Mutations in a minibinder against a Dickeya NIPSNAP family protein

The target was a NIPSNAP family protein from Dickeya.

Target sequence: MMSVFQLRTYTLKTAAAASQYAEIWYRHIESLKLFHIATHGVFRPQENDRQVVALVSYADGVDIQATTLAYMSSDAFHADMAGFEMAMIENVEETQLVALPASPLQ

Starting binder sequence: QRFFKPPKKVEKLSEDRFRVIIEDPKGLEIAVNVKFIGEDKVLILVLGLKMEPEAPREQSTPERVSEIVDEALN

Predicted starting complex, target first:
Amino acid sequence: MMSVFQLRTYTLKTAAAASQYAEIWYRHIESLKLFHIATHGVFRPQENDRQVVALVSYADGVDIQATTLAYMSSDAFHADMAGFEMAMIENVEETQLVALPASPLQ
Amino acid sequence: QRFFKPPKKVEKLSEDRFRVIIEDPKGLEIAVNVKFIGEDKVLILVLGLKMEPEAPREQSTPERVSEIVDEALN
């Protein structure tokens, strides 16, 4: 069985909120590790200043839904989100991915 | 087994869309987006989690939406 990758595209209500959320992802990189979720990249689209994109992966055999729910209700997540209004997140798109055999990310 | 408190508030945004406010155990408010699709499905989006439980279109009321979200997330 292989790790599952997830590409998340967050759309924020404003460009300022997107910048704030991008900085929160510096904290998320570390807090996600506590839940065995690895971050492979966090990005800003060049043509949309209201978006933040993150590529994460889950360890083999992990119950993704249960792990994500546990993370969102955790002290670590709460601390990361301090001072940020979550209603500013307008939309989240996600795509689950499996790495091809020759992919540098496995 | 319970990740969140029961939903705090339900706001109807349109005929088929709702926003539900839930709280984590420490009181952080989290916005959950709900959209009814067709006659028998509902899309629930919160941060990095997407769920698509079955729900009849007639359950597009604040009271039923609150129950749907509570069950899906807990």

The structures and effects described here are plausible but unverified predictions, computed rather than measured.

The first candidate carried p.Met51Glu, and the takeaway was that predicted binding deteriorated. In the starting design, Met51 on the binder's fifth strand lay against target Gln65. With glutamate there, the binder could not be placed reliably on the target, perhaps because a charged group was a poor substitute for methionine's nonpolar surface. The starting design remained the reference, meaning the best design so far and the basis for the next candidate.

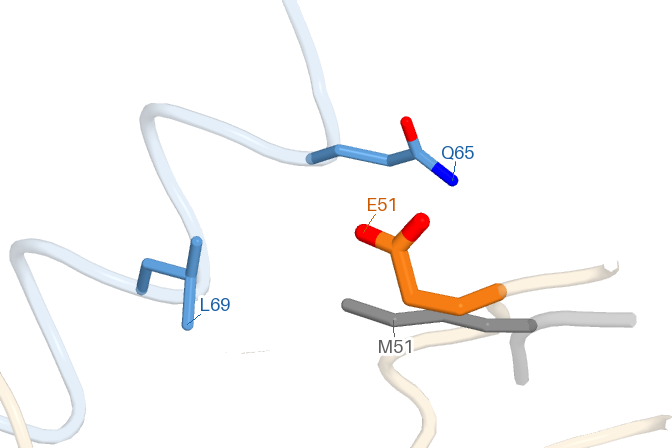
Close-up of p.Met51Glu, with the old side chain in gray, the new one in orange, and target Gln65 and Leu69 in blue. The close-ups each come from a single predicted structure, whose polar contacts are dashed; some don't hold up in repeat predictions, and the text doesn't count them.

With p.Gly48Thr, modelled binding weakened. Gly48 sat in a binder loop and hydrogen bonded through its backbone to target Gln6, whereas the mutant gave no dependable binding arrangement. Glycine fits tight spaces and backbone angles that a branched threonine tolerates poorly, which may be why. Glycine was kept.

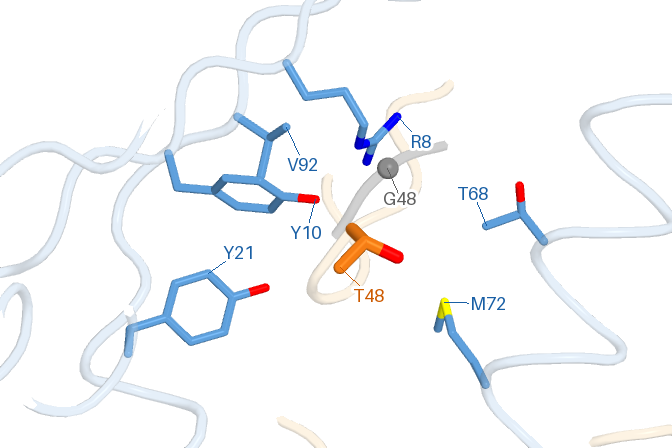
The site of p.Gly48Thr, with target Arg8, Tyr10, Tyr21, Thr68, Met72 and Val92.

When introduced into this binder, p.Phe3Leu had essentially no effect on predicted binding. The phenylalanine, in a loop near the binder's N-terminus, covered target Leu69 and Ala70. Leucine reached only Leu69, and binder Pro25 also lost touch with target Ser73. Neither loss seemed to matter much, and the reference was unchanged.

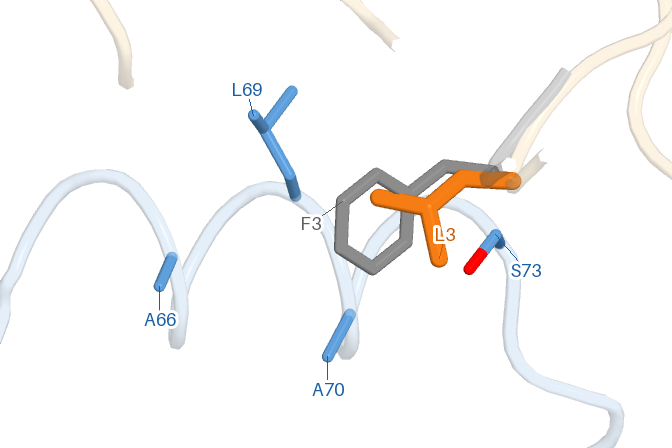
A view of p.Phe3Leu beside target Ala66, Leu69, Ala70 and Ser73.

The takeaway for p.Ala31Pro was that computed binding improved. Alanine on the binder's third strand had only grazed target Met86 and Ala87, while proline settled against Met86. Elsewhere, binder Phe4 picked up target Leu69, and binder Leu49 picked up target Thr68. Proline's ring adds nonpolar surface and restricts the backbone, and either could have helped. This candidate became the reference.

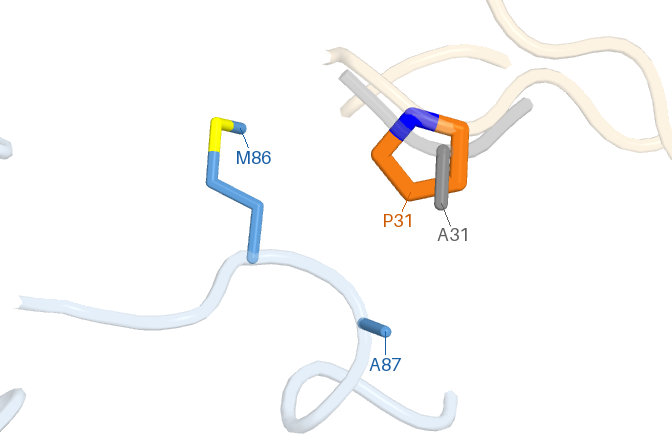
Close-up of p.Ala31Pro with target Met86 and Ala87.

With p.Ala72Val, predicted binding held steady. Alanine in the binder's helix just brushed target Leu69, and valine made similarly faint contact with Gln65 and Leu69. The position was probably too peripheral for a little extra bulk to count, and the mutation was not kept.

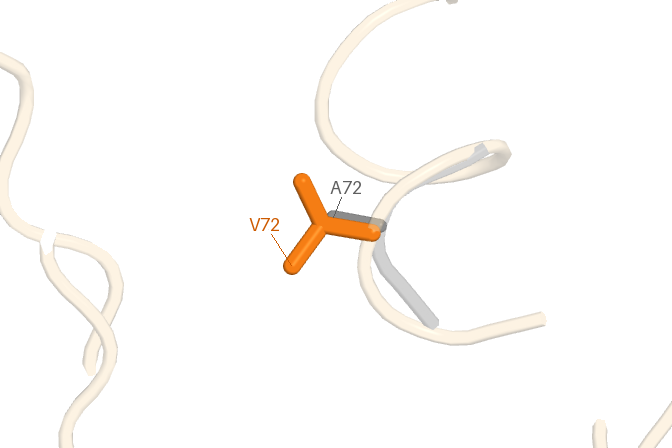
The site of p.Ala72Val, with no target residue close enough to be drawn.

Introduced on the binder's second strand, p.Asp24Thr greatly improved modelled binding. Aspartate had touched and hydrogen bonded to target His78, whereas threonine rested against target Ser73. Binder Pro25 gave up its own contact with Ser73, and binder Lys26 came away from His78. Those changes hardly explain so large a gain, though removing a negative charge near target Asp75 may have contributed. Thr24 joined Pro31 in the reference.

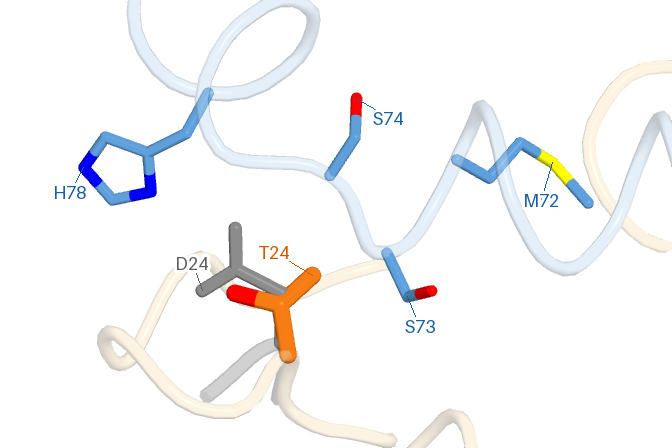
A view of p.Asp24Thr with target Met72, Ser73, Ser74 and His78.

For p.Phe4Val together with p.Lys26Asn, the takeaway was poorer predicted binding. Both sat in binder loops. Phe4 had spanned target Leu69, Met72 and Ser73, but valine scarcely reached Met72. Asparagine traded lysine's salt bridge with target Asp75 for hydrogen bonds to target Ser74, Asp75 and His78, and further contacts appeared at target Gln6, Glu90 and Glu94. These apparently did not make up for losing the ring, the charge or both. Neither mutation was kept.

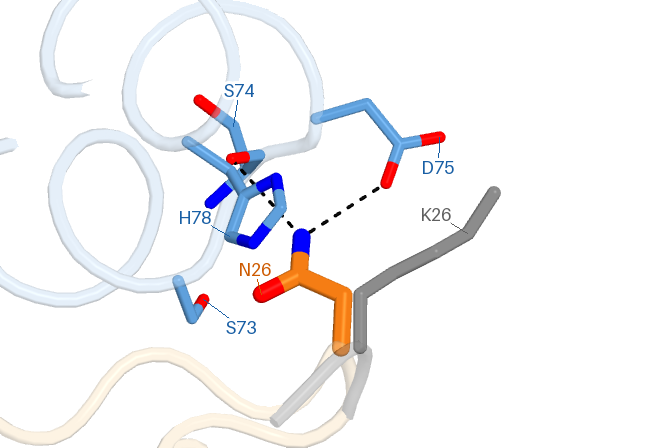
Close-up of p.Lys26Asn with target Ser73, Ser74, Asp75 and His78.

With p.Phe3Ile, computed binding weakened sharply. Like leucine earlier, isoleucine held target Leu69 and lost Ala70, so that loss alone was no explanation. This time binder Thr24 also left target Ser73, and binder Arg19 came near the likewise positive target Lys13, although hydrogen bonds were gained to target Gln6 and Glu90. Isoleucine branches next to the backbone and may have shifted how the binder sat. The reference stood.

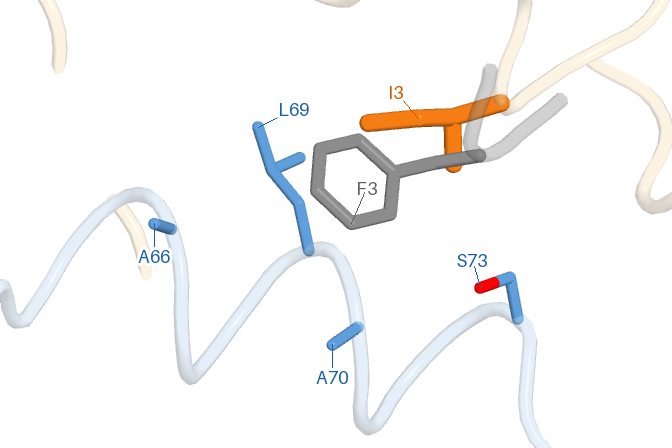
The site of p.Phe3Ile, with target Ala66, Leu69, Ala70 and Ser73.

When introduced into the reference, p.Thr24Tyr severely impaired predicted binding. Tyrosine kept threonine's contact with target Ser73, reached target His78, and hydrogen bonded to the Ser73 backbone and to target Asp75. Meanwhile binder Phe3 gained Ser73 and binder Phe4 lost target Leu69. The richer contacts did not account for the result, but fitting in a large ring may have disturbed neighboring packing. Threonine stayed.

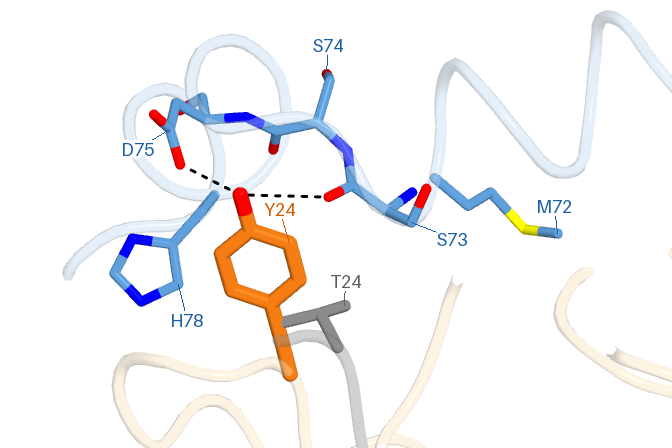
A view of p.Thr24Tyr with target Met72, Ser73, Ser74, Asp75 and His78.

The takeaway for p.Phe3Ser was that modelled binding deteriorated. Serine only skimmed target Ser73 and gave up the ring's contacts with target Leu69 and Ala70, while binder Arg19 again approached target Lys13. A small polar side chain presumably could not cover this nonpolar patch, and the candidate was set aside.

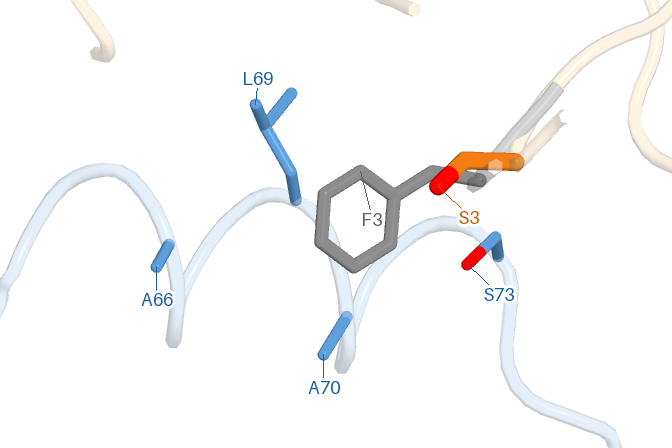
Close-up of p.Phe3Ser with target Ala66, Leu69, Ala70 and Ser73.

With p.Thr24Lys and p.Leu49Thr combined, predicted binding fell steeply. Lysine still touched target Ser73 and added hydrogen bonds to the backbone there and at Ser74. On the binder's fifth strand, Leu49 had lain across target Gln65, Thr68 and Leu69; threonine kept Gln65 and hydrogen bonded to Thr68 but lost Leu69. Among other shifts, binder Phe4 also left Leu69, and binder Leu47 left target Phe77. Polar contacts seemed a poor exchange for nonpolar packing, though neither mutation could be blamed individually. Both were dropped.

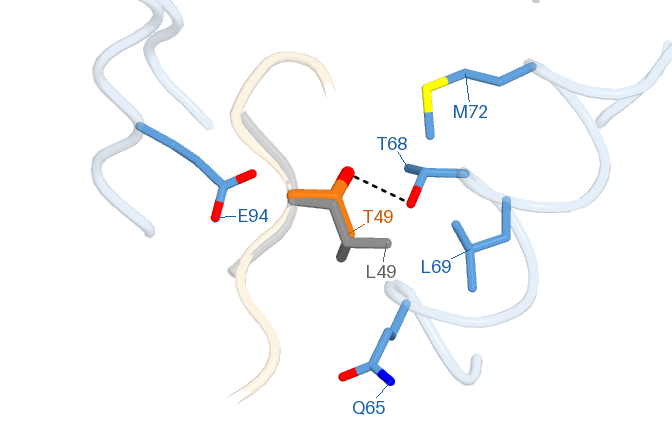
The site of p.Leu49Thr, with target Gln65, Thr68, Leu69, Met72 and Glu94.

When introduced together, p.Phe3Leu and p.Val46Leu improved computed binding. Binder Leu3 again held target Leu69 without Ala70, and Leu46, on the binder's fourth strand, met target Met72 as valine had. Binder Lys26 regained target His78, while binder Phe4 and Leu47 lost target Leu69 and Phe77, respectively. Since p.Phe3Leu had been neutral earlier, a plausible reading was that the longer Leu46 fitted Met72 more snugly. Both mutations entered the reference.

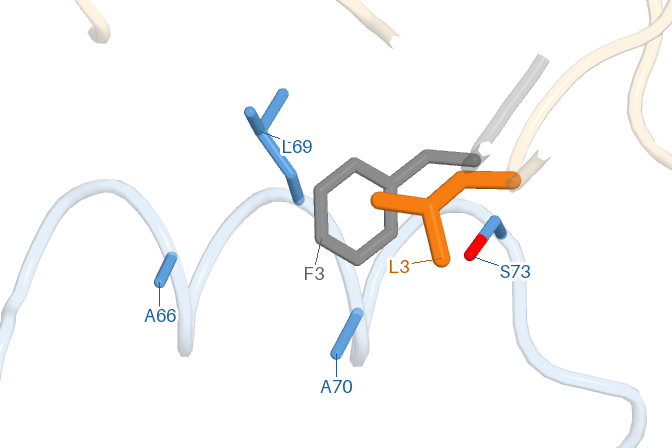
A view of p.Phe3Leu in the paired candidate, with target Ala66, Leu69, Ala70 and Ser73.

For the reversal p.Leu3Phe, the takeaway was that predicted binding held steady. Phenylalanine kept target Leu69 and recovered Ala70 without a clear benefit. Because this candidate retained Leu46, it pointed to p.Val46Leu as the source of the preceding gain. The reference kept Leu3.

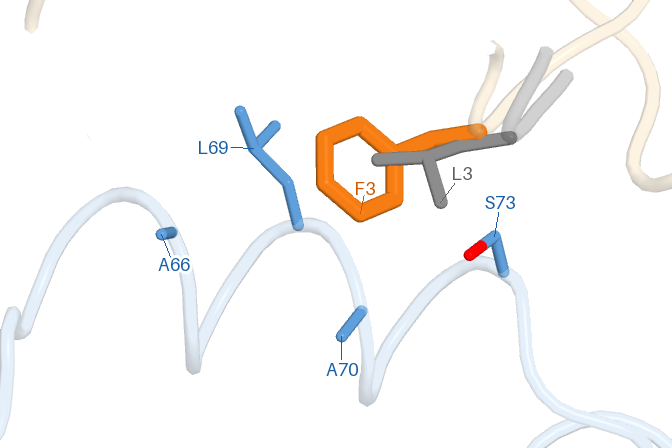
Close-up of p.Leu3Phe with target Ala66, Leu69, Ala70 and Ser73.

With p.Leu28Asp and p.Ser66Arg, modelled binding became much weaker. Leu28, on the binder's third strand, had nestled among target Phe77, His78, Met81 and Met86. Aspartate hydrogen bonded to His78 and still touched Met86 but lost Phe77 and Met81, and binder Leu47 came off Met86. Position 66 in the binder's helix made no lasting target contact as either residue. A charge in a largely nonpolar patch was the likelier cause, although it was not tested alone. The pair was discarded.

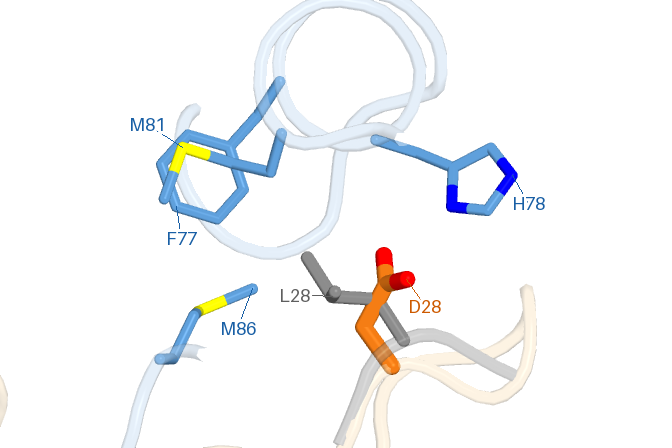
The site of p.Leu28Asp, with target Phe77, His78, Met81 and Met86.

Introducing p.Ile30Arg with p.Lys50Ser badly impaired predicted binding. Ile30 on the binder's third strand had leaned on target Met86, whereas Lys50 on its fifth strand had no consistent partner. The mutant complex was too uncertain for its contacts to be read. A long, charged arginine probably suited Met86 poorly, but an effect of the serine could not be excluded. The reference was retained.

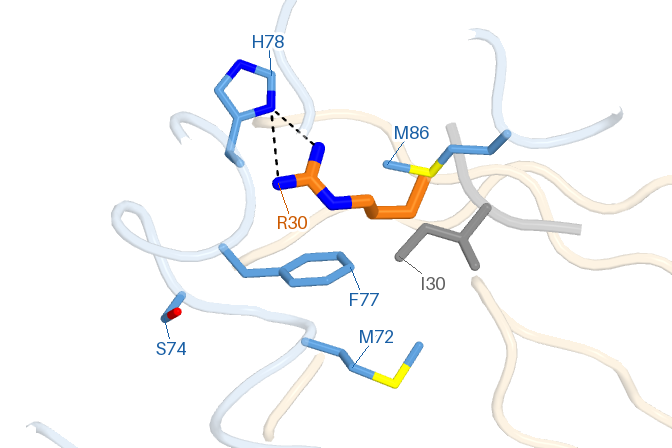
A view of p.Ile30Arg with target Met72, Ser74, Phe77, His78 and Met86.

The takeaway for p.Leu28Ala plus p.Leu46Glu was a large drop in expected binding. The binder's two leucines had covered the target's Phe77 patch and Met72, and no trustworthy placement emerged without them. Alanine would be expected to leave a gap, and glutamate to put a charge against methionine. Either could have been responsible, and neither was carried forward.

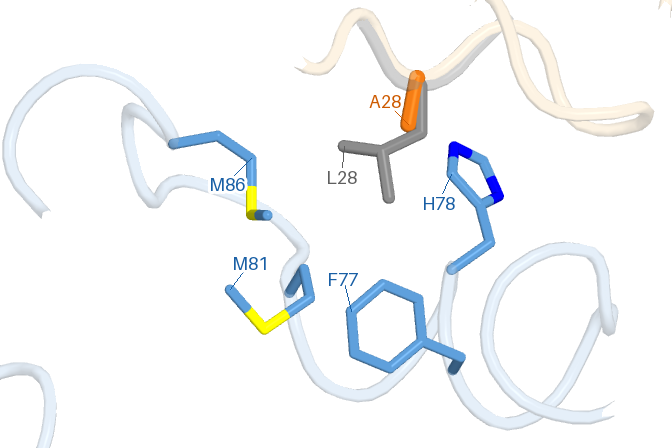
Close-up of p.Leu28Ala, with the variant laid onto the earlier design's pose, beside target Phe77, His78, Met81 and Met86.

With p.Met51Tyr, predicted binding weakened. Tyrosine lay against target Gln65 as methionine had, while binder Phe4 gained target Leu69 and binder Leu49 gained target Met72, so the contacts did not explain the decline. Given that glutamate had also fared worse, this spot may prefer a flexible, uncharged side chain. Methionine stayed.

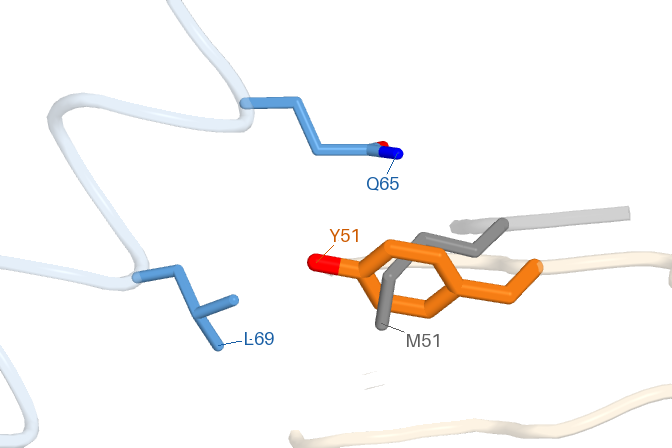
The site of p.Met51Tyr, with target Gln65 and Leu69.

The best design overall carried p.Phe3Leu, p.Asp24Thr, p.Ala31Pro and p.Val46Leu. Its predicted binding was far better than that of the starting design, and its interface was modelled with confidence.

Final binder sequence: QRLFKPPKKVEKLSEDRFRVIIETPKGLEIPVNVKFIGEDKVLILLLGLKMEPEAPREQSTPERVSEIVDEALN

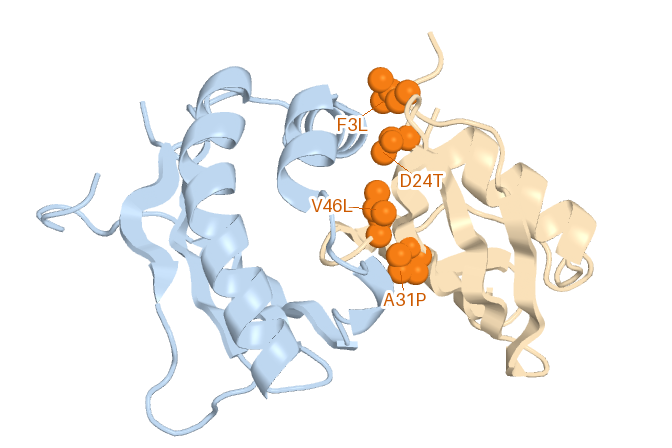
The whole final complex, with the target in pale blue, the binder in pale orange, and side chains that differ from the start as orange spheres.

Overall, the predictions favored nonpolar coverage of the target's helical surface. On one side, binder Leu3, Phe4, Leu46 and Leu49 covered the area around target Leu69 and Met72, with binder Met51 against target Gln65. On the other, binder Leu28, Ile30 and Pro31 covered the patch formed by target Phe77, His78, Met81 and Met86. Binder Leu47 linked the two areas, and binder Lys26 supplied a salt bridge to target Asp75.

Shape mattered as well. In the binder, the predictions favored leucine or phenylalanine over isoleucine or serine at position 3, proline over alanine at 31, leucine over valine at 46, glycine at 48 and methionine at 51. At 24 they favored a small, neutral threonine, even though it had no steady target contact in the final model. They argued against a bulky ring at 24 and, mostly on the evidence of paired mutations, against shrinking the nonpolar side chains at 4, 28, 30, 46 and 49 or making them polar or charged, even where new hydrogen bonds formed in return.